Swapping residues in an antibody against the molybdopterin synthase sulfur carrier subunit

The target is the molybdopterin synthase sulfur carrier subunit: MQINVIFFGVLSDVVGKNMLTIQDTDNMTDLKRKLITNYPDLIDYTYRMAVNQQMVEDNHRLFDNDIVAIMPPFAGG

The starting antibody Fv, numbered sequentially along each chain: VH: EVQLVQSGAEVKKPGSSVKVSCKASGYDFLKEFMHWVRQAPGQSLEWIGYIVPKDSRTDYNQKFKNRATLTVDNPTNTAYMELSSLRSEDTAFYYCVNDVDYKDYWGQGTLVTVSS VL: DIQLTQSPSTLSASVGDRVTITCRASESDDEYEYTILTWFQQKPGKAPKLLMYATNYLQSGVPSRFSGSGSGTEFTLTISSLQPDDFATYYCQQISQDGASFGQGTKVEVK

Predicted structure:
Amino acid sequence: MQINVIFFGVLSDVVGKNMLTIQDTDNMTDLKRKLITNYPDLIDYTYRMAVNQQMVEDNHRLFDNDIVAIMPPFAGG
Amino acid sequence: EVQLVQSGAEVKKPGSSVKVSCKASGYDFLKEFMHWVRQAPGQSLEWIGYIVPKDSRTDYNQKFKNRATLTVDNPTNTAYMELSSLRSEDTAFYYCVNDVDYKDYWGQGTLVTVSS
Amino acid sequence: DIQLTQSPSTLSASVGDRVTITCRASESDDEYEYTILTWFQQKPGKAPKLLMYATNYLQSGVPSRFSGSGSGTEFTLTISSLQPDDFATYYCQQISQDGASFGQGTKVEVK
């Protein structure tokens, strides 16, 4: 199972890339955990998450090739 | 209660600069991005950019990148938007705006008039 | 690069009408382009307020008669039964890697 993650604005600078792929995750809680583990500087910023152009809750189930957007509040959310 | 209070209306000549202030209260100023948006009378909205108060990182609309400067004064919980080389088409209401806990909060707006 | 087109520009309606506003984002030739679409409401003399995030996520306090749909580059805002408080101008906003932009607005006015 593969999840595509896209970073907007200054968050792409914080991570050092504008997109990446996360393997072996099927829900938003696990995705968030992996992102913070691999990119701990993200904890210092407020951001919003959308799945396939829609805002979702933490327990949202993810499917293969879903696109998750990570964006500044307001501007992306 | 989150509040954003902006400086008063300004009248400027073409070629000059304006600096609009936005004093924030009711939330942790360092935690939340501050955006600036303008609206010419009777026209649509334009996003200018944002600043991250904790480290002063900025992101600008390309249209304004060479003329707009966003800054903060963290001790006073105040954000600033400066626009230089003013033209008549810069006449607009300028708003500071943020998103705190999934709720947008807007300043009251500052009318900047650039008279030819 | 990205252009937002709202339709209609002006809409005359009566209380109780079903109102639909369309927002179309231009396509990009960048295969990584990804649009997040948001709706705002603005009444005369007031700042805009966020109505709906990311296609269809209602802001807290927004009545359930407001709904949104769409994907890709085509999005709609629907008011199922227009109320007096809903006469206002509506703006869509898109967020992409190029920043944020707004549509030109749709004024909903009394018929």

All structures and effects on binding here are computed predictions, not measurements.

The first variant was light I95T, in CDR-L3, where the isoleucine lay against the target's F8 and A75. Predicted binding was stronger, and the variant became the running best. Threonine stayed on F8 and traded A75 for G76. Heavy W47 also reached G76, while light Y53 gained contact with the target's F74 and a hydrogen bond to its P72 backbone. A smaller, more polar side chain may have let the target's C-terminal tail settle between the chains.

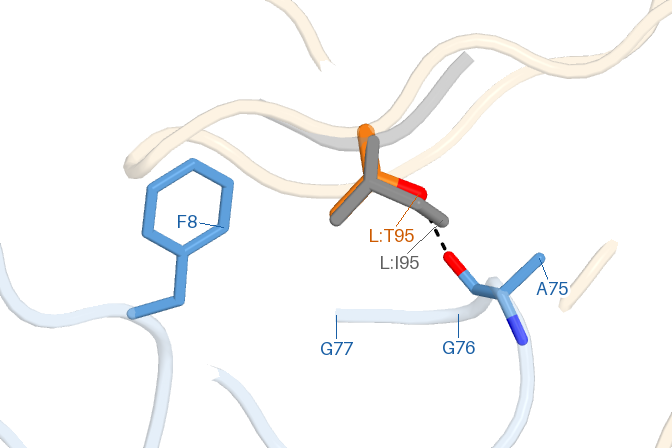
Light I95T beside target F8, A75, G76 and G77, with the old side chain gray, the new one orange and the target's residues blue. The close-ups each come from a single predicted structure, whose polar contacts are dashed; only those that persist from model to model count as bonds in the text.

Next came heavy R57K/light I36F. The arginine, in CDR-H2, touched the target's V10 and Y45 and hydrogen-bonded to the latter, while the isoleucine, in CDR-L1, met F8, Q53 and M71. The pair ranked worse. Lysine held only V10. Phenylalanine added A50 and A69, but light G72 lost its backbone hydrogen bond to the target's Q53. Either the loss of arginine's grip or crowding by the ring could have been responsible.

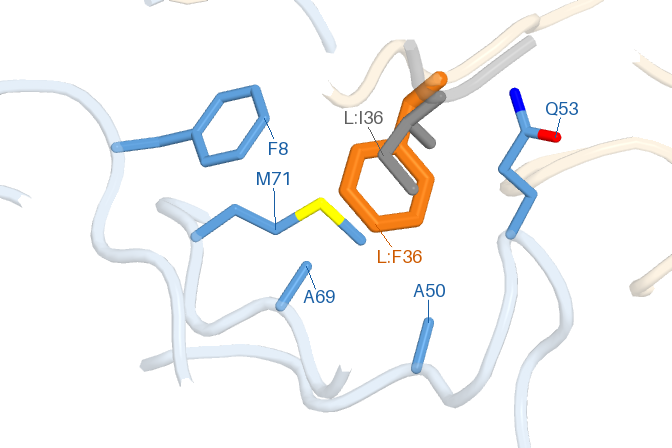
Light I36F among target F8, A50, Q53, A69 and M71.

Heavy R57S/D104Y replaced the same arginine, along with a CDR-H3 aspartate that only grazed the target's F74. Predicted binding was far weaker. Tyrosine pressed against F74, but serine hardly reached V10 and let go of Y45, against which heavy D55 also stopped packing. Both arginine replacements had given up Y45, suggesting that its length and hydrogen bonding mattered, though neither was tested alone.

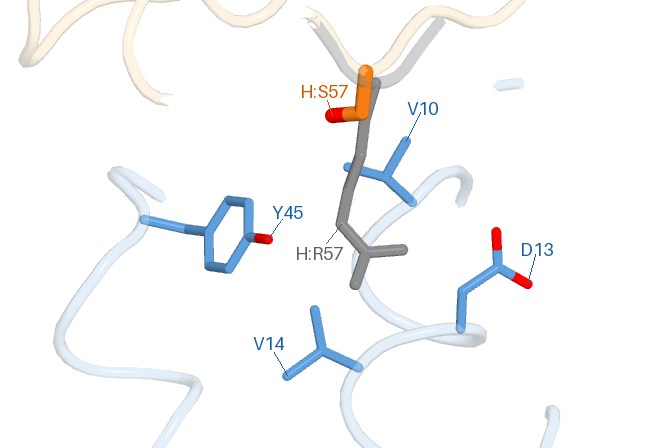
Heavy R57S near target V10, D13, V14 and Y45.

Light I36L was a lone swap of the isoleucine resting on the target's F8, Q53 and M71. It ranked worse. Leucine touched the same residues, so the contacts did not explain the drop. With phenylalanine also in a losing variant, the site may prefer isoleucine's shape, which branches close to the backbone.

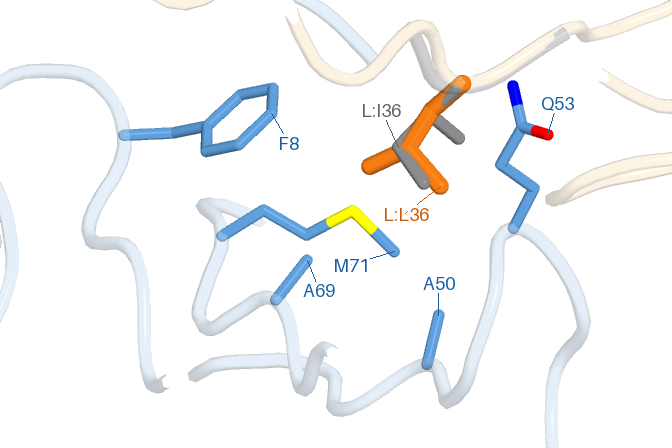
Light I36L with target F8, A50, Q53, A69 and M71.

In CDR-L2, light N56Y replaced an asparagine that brushed the target's Q54 and M55. Predicted binding weakened. The tyrosine settled on Q54, but light I36 came off the target's F8, light Y53 off R48, and heavy Y102 off M55. A large ring at this edge may have nudged the target away from more useful contacts.

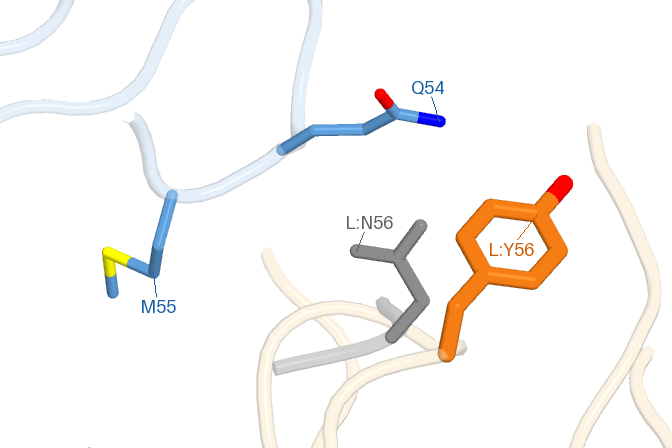
Light N56Y next to target Q54 and M55.

One position earlier, light T55Q changed a threonine that hydrogen-bonded to the backbone of the target's Q53. The variant ranked about the same, and the running best stood. Glutamine lost that bond, and light Y53 lost its bond to P72, but light N56 formed one to the target's M55 backbone and light Q97 reached I6. The gains plausibly offset the losses.

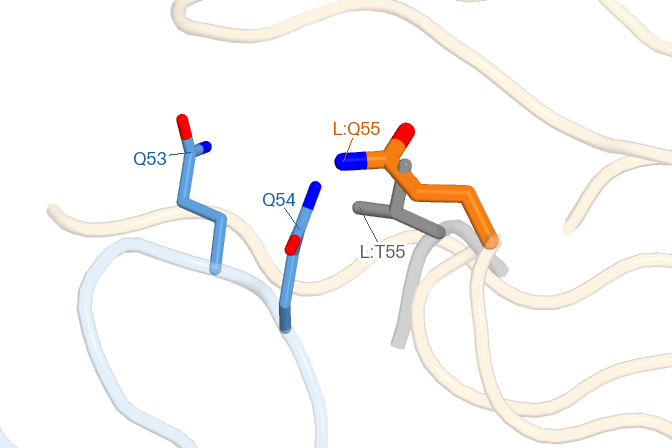
Light T55Q alongside target Q53 and Q54.

Heavy D59Q altered a CDR-H2 aspartate on the fringe of the target's G9, V10 and G77. Predicted binding was essentially unchanged, and the swap was not kept. Glutamine likewise only skimmed G9 and V10, with some reshuffling elsewhere. Neither side chain was much engaged, which probably explains why removing the charge mattered so little.

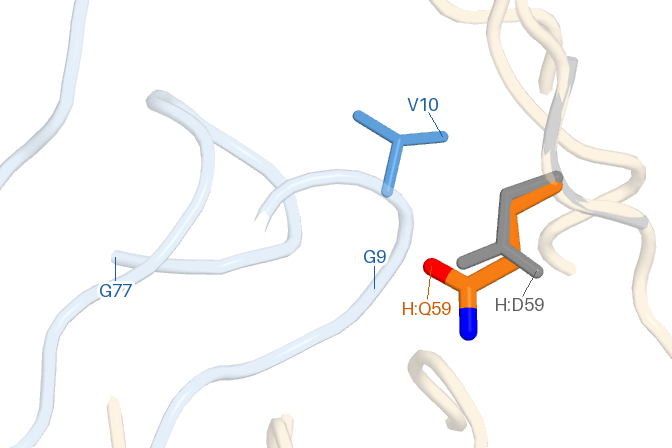
Heavy D59Q near target G9, V10 and G77.

Heavy V97L enlarged a valine at the base of CDR-H3 that sat against the target's F74. The result ranked worse. Leucine still touched F74, but heavy K54 lost a salt bridge to the target's D44, and light Y53 lost R48 and its bond to P72. F74 was already enclosed by both chains, so extra bulk may have shifted how the target sat.

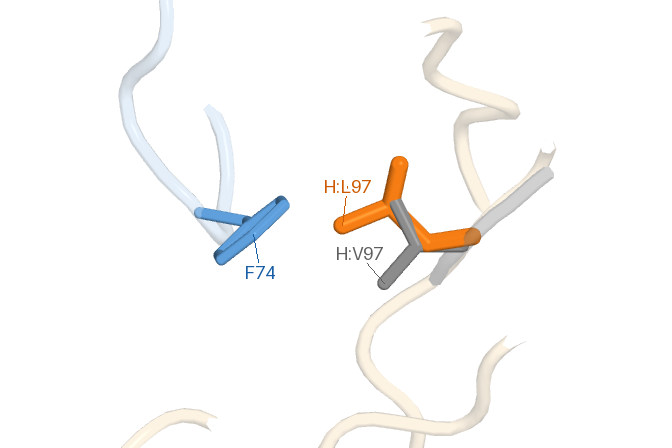
Heavy V97L against target F74.

In heavy E32T/Y50L, the CDR-H1 glutamate had only a glancing contact with the target's T46, whereas the CDR-H2 tyrosine lay on V10 and P72 and hydrogen-bonded to the V10 backbone. Predicted binding came out weaker. Threonine remained peripheral, near P73. Leucine kept the packing but had no hydroxyl for the bond, and heavy R57 lost its own bond to the target's Y45. The tyrosine looked like the costlier loss, though the pairing left that open.

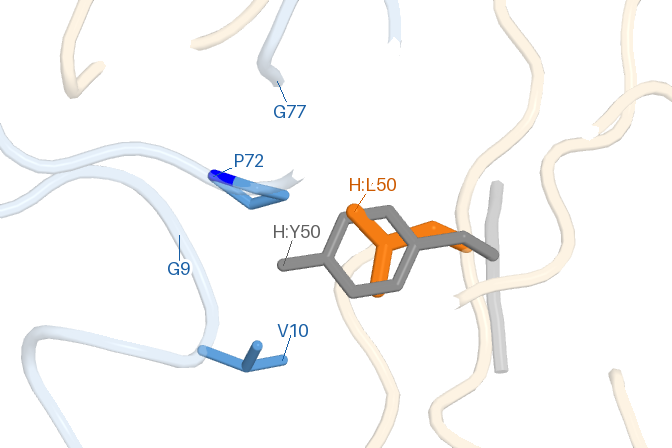
Heavy Y50L with target G9, V10, P72 and G77.

Light Y34V/A100T changed CDR-L1 and CDR-L3 together. The tyrosine spread over the target's I6, F8, N52, Q53, I67 and A69, hydrogen-bonding to the backbone at N52 and Q53, while the alanine just reached G76. This variant ranked better and became the running best, carrying light I95T with it. Valine retained only I6 and I67. Threonine, however, leaned on A75 and hydrogen-bonded to the G76 backbone, and light G99 formed a backbone bond with the target's G77. A glycine-rich tail offers mostly backbone to hold, so these bonds may have driven the gain, or the smaller valine may have eased the fit. Neither swap was isolated.

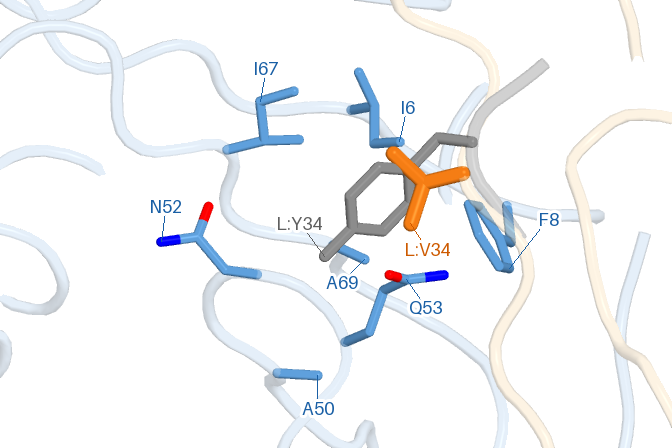
Light Y34V facing target I6, F8, A50, N52, Q53, I67 and A69.

Heavy K54E/light V34F reversed the charge of a CDR-H2 lysine, by then only loosely near the target's D44, and replaced the valine on I6 and I67. Predicted binding was weaker. Phenylalanine added Q53 and A69, and glutamate stayed at the margin of D44. Repulsion between the acids was one possible cause. Another was the ring, since this site had also fared better without tyrosine, although each comparison involved a second swap.

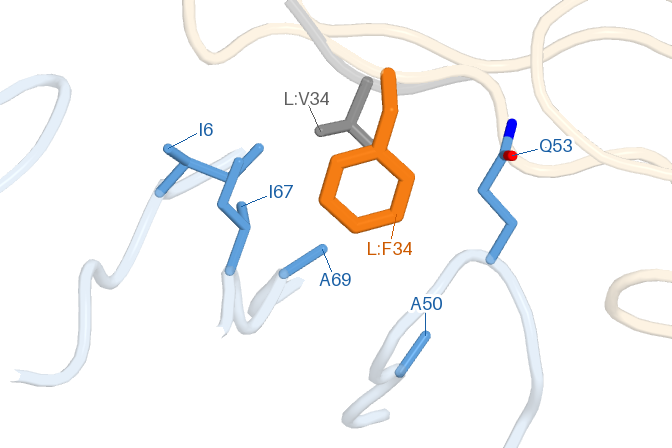
Light V34F by target I6, A50, Q53, I67 and A69.

Heavy F33L swapped a CDR-H1 phenylalanine that covered the target's V10, P72 and P73. It ranked far worse. Leucine held only V10, heavy K31 lost its backbone bond to the target's T46, and heavy H35 and W47 came off A75. Aromatic faces stack well on proline, and the ring probably positioned the target's tail in a way that hydrophobicity alone could not.

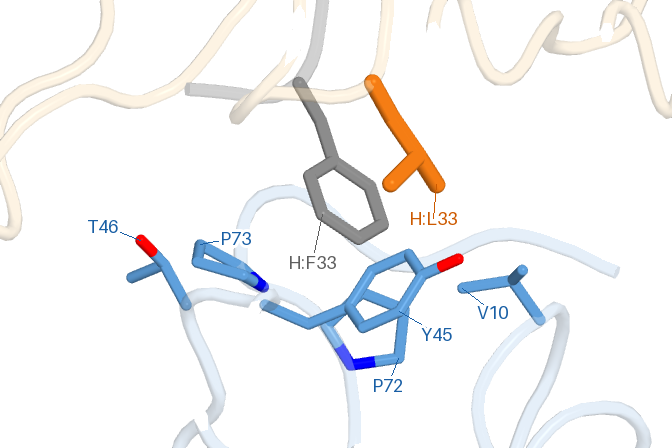
Heavy F33L amid target V10, Y45, T46, P72 and P73.

Heavy D99T/Y102Q made two swaps in CDR-H3. The aspartate formed a salt bridge with the target's R48, touched P73 and F74, and hydrogen-bonded to the F74 backbone. The tyrosine lay along R48 and M55. Together the swaps weakened predicted binding. Threonine kept P73 and the backbone bond but lost the salt bridge and F74 packing, while glutamine kept only R48. Light G99 also lost its bond to the target's G77. Leaving R48 without its acidic partner was a likely cost, inseparable here from losing the ring.

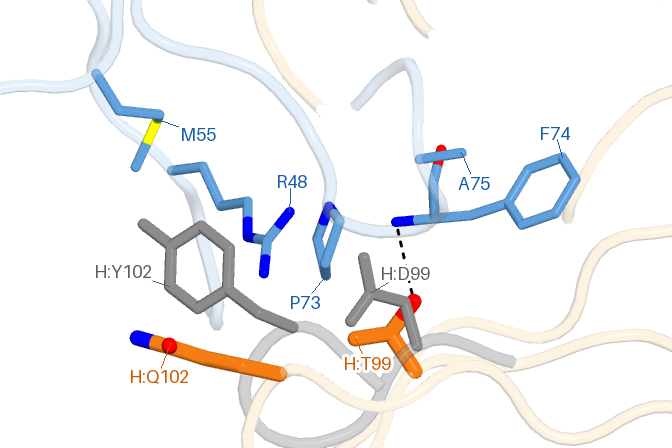
Heavy D99T/Y102Q around target R48, M55, P73, F74 and A75.

Light D98S shortened a CDR-L3 aspartate that made faint contact with the target's G77. The ranking hardly moved, so the running best stayed. Serine had no lasting contact with the target, though light T95 gained a hydrogen bond to the G76 backbone. The aspartate had apparently contributed little.

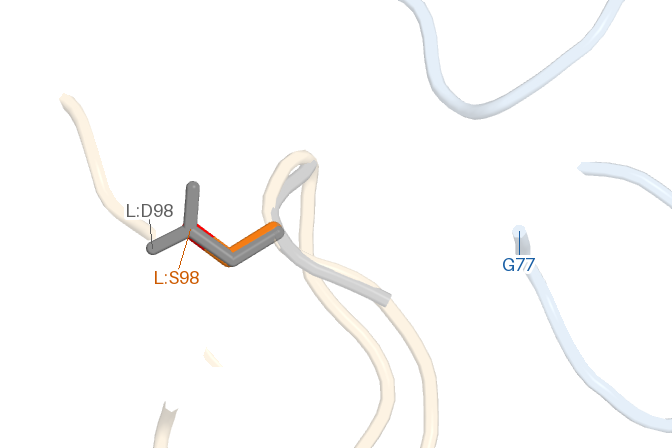
Light D98S near target G77.

Heavy Y50W/light A54P replaced the tyrosine that bonded to the target's V10 backbone and touched V10, P72 and now G76, plus a CDR-L2 alanine against Q54 and M55. Predicted binding fell sharply. Tryptophan lay on G9 and V10 without the bond, and proline exchanged Q54 for M71. Heavy H35 lost its bond to the target's P73 backbone, and heavy K31 its bond to T46. The larger ring, the rigid proline or both may have displaced the target.

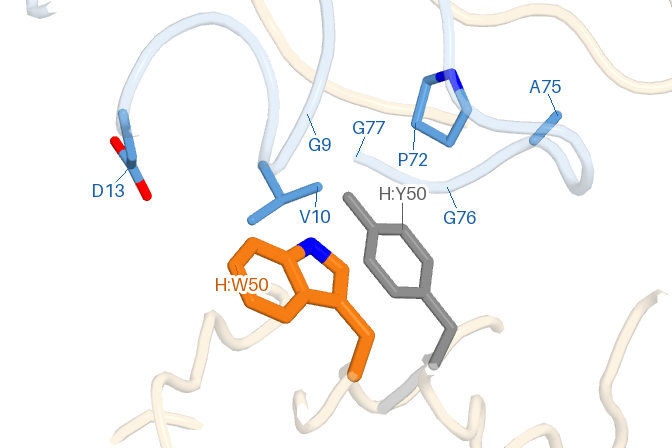
Heavy Y50W with target G9, V10, D13, P72, A75, G76 and G77.

Heavy Y50E/V52A changed that tyrosine on V10, P72 and G76 again, with a nearby valine that touched the target's Y45. The pair ranked worse. Glutamate preserved the V10 backbone bond and the V10 and P72 contacts but not G76, and alanine still met Y45. Heavy R57 lost its bond to Y45, and heavy H35 and W47 left A75. Across the replacements, tyrosine's combination of ring size and hydroxyl seemed hard to match, although each came with another swap.

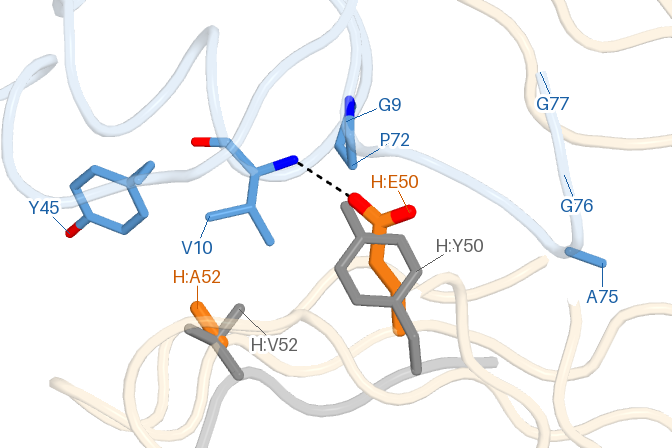
Heavy Y50E/V52A beside target G9, V10, Y45, P72, A75, G76 and G77.

The best design overall was light Y34V/I95T/A100T, which ranked better than the start and had a confidently predicted interface: VH: EVQLVQSGAEVKKPGSSVKVSCKASGYDFLKEFMHWVRQAPGQSLEWIGYIVPKDSRTDYNQKFKNRATLTVDNPTNTAYMELSSLRSEDTAFYYCVNDVDYKDYWGQGTLVTVSS VL: DIQLTQSPSTLSASVGDRVTITCRASESDDEYEVTILTWFQQKPGKAPKLLMYATNYLQSGVPSRFSGSGSGTEFTLTISSLQPDDFATYYCQQTSQDGTSFGQGTKVEVK

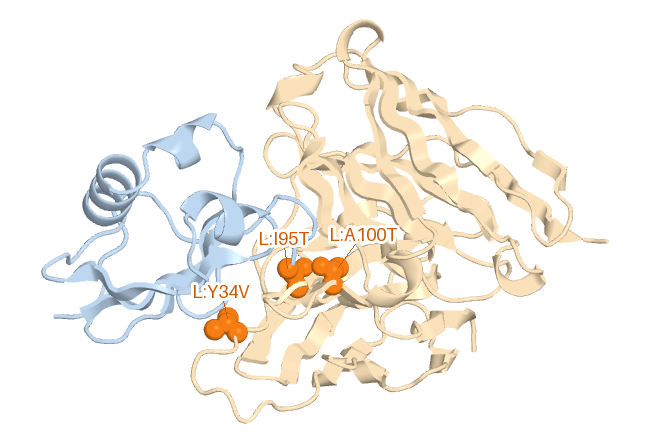
The final complex, with the target pale blue, the binder pale orange and the side chains changed from the start as orange spheres.

The predictions favor a binder that cradles this target's C-terminal tail. The target's F74 sat among heavy H35, V37, V97 and W106 and light F40, where valine at heavy 97 did better than leucine. The target's V10, P72 and P73 called for an aromatic face, most clearly phenylalanine at heavy 33, with tyrosine favored at heavy 50. Along A75 to G77, small polar side chains did well: threonine at light 95 and, less certainly, at light 100.

Around that core, the predictions favor isoleucine at light 36 against the target's F8 and M71. Paired swaps also point to a small hydrophobe at light 34 for I6 and I67, arginine at heavy 57 for Y45, and aspartate at heavy 99 with tyrosine at heavy 102 for R48. Light 55, light 98 and heavy 59 each tolerated the swap tried. The changes to avoid are removing the ring over the prolines, stripping Y45 or R48 of polar partners, and adding bulk beside F74 or Q54, since a side chain that touched more of the target often came with lost contacts elsewhere.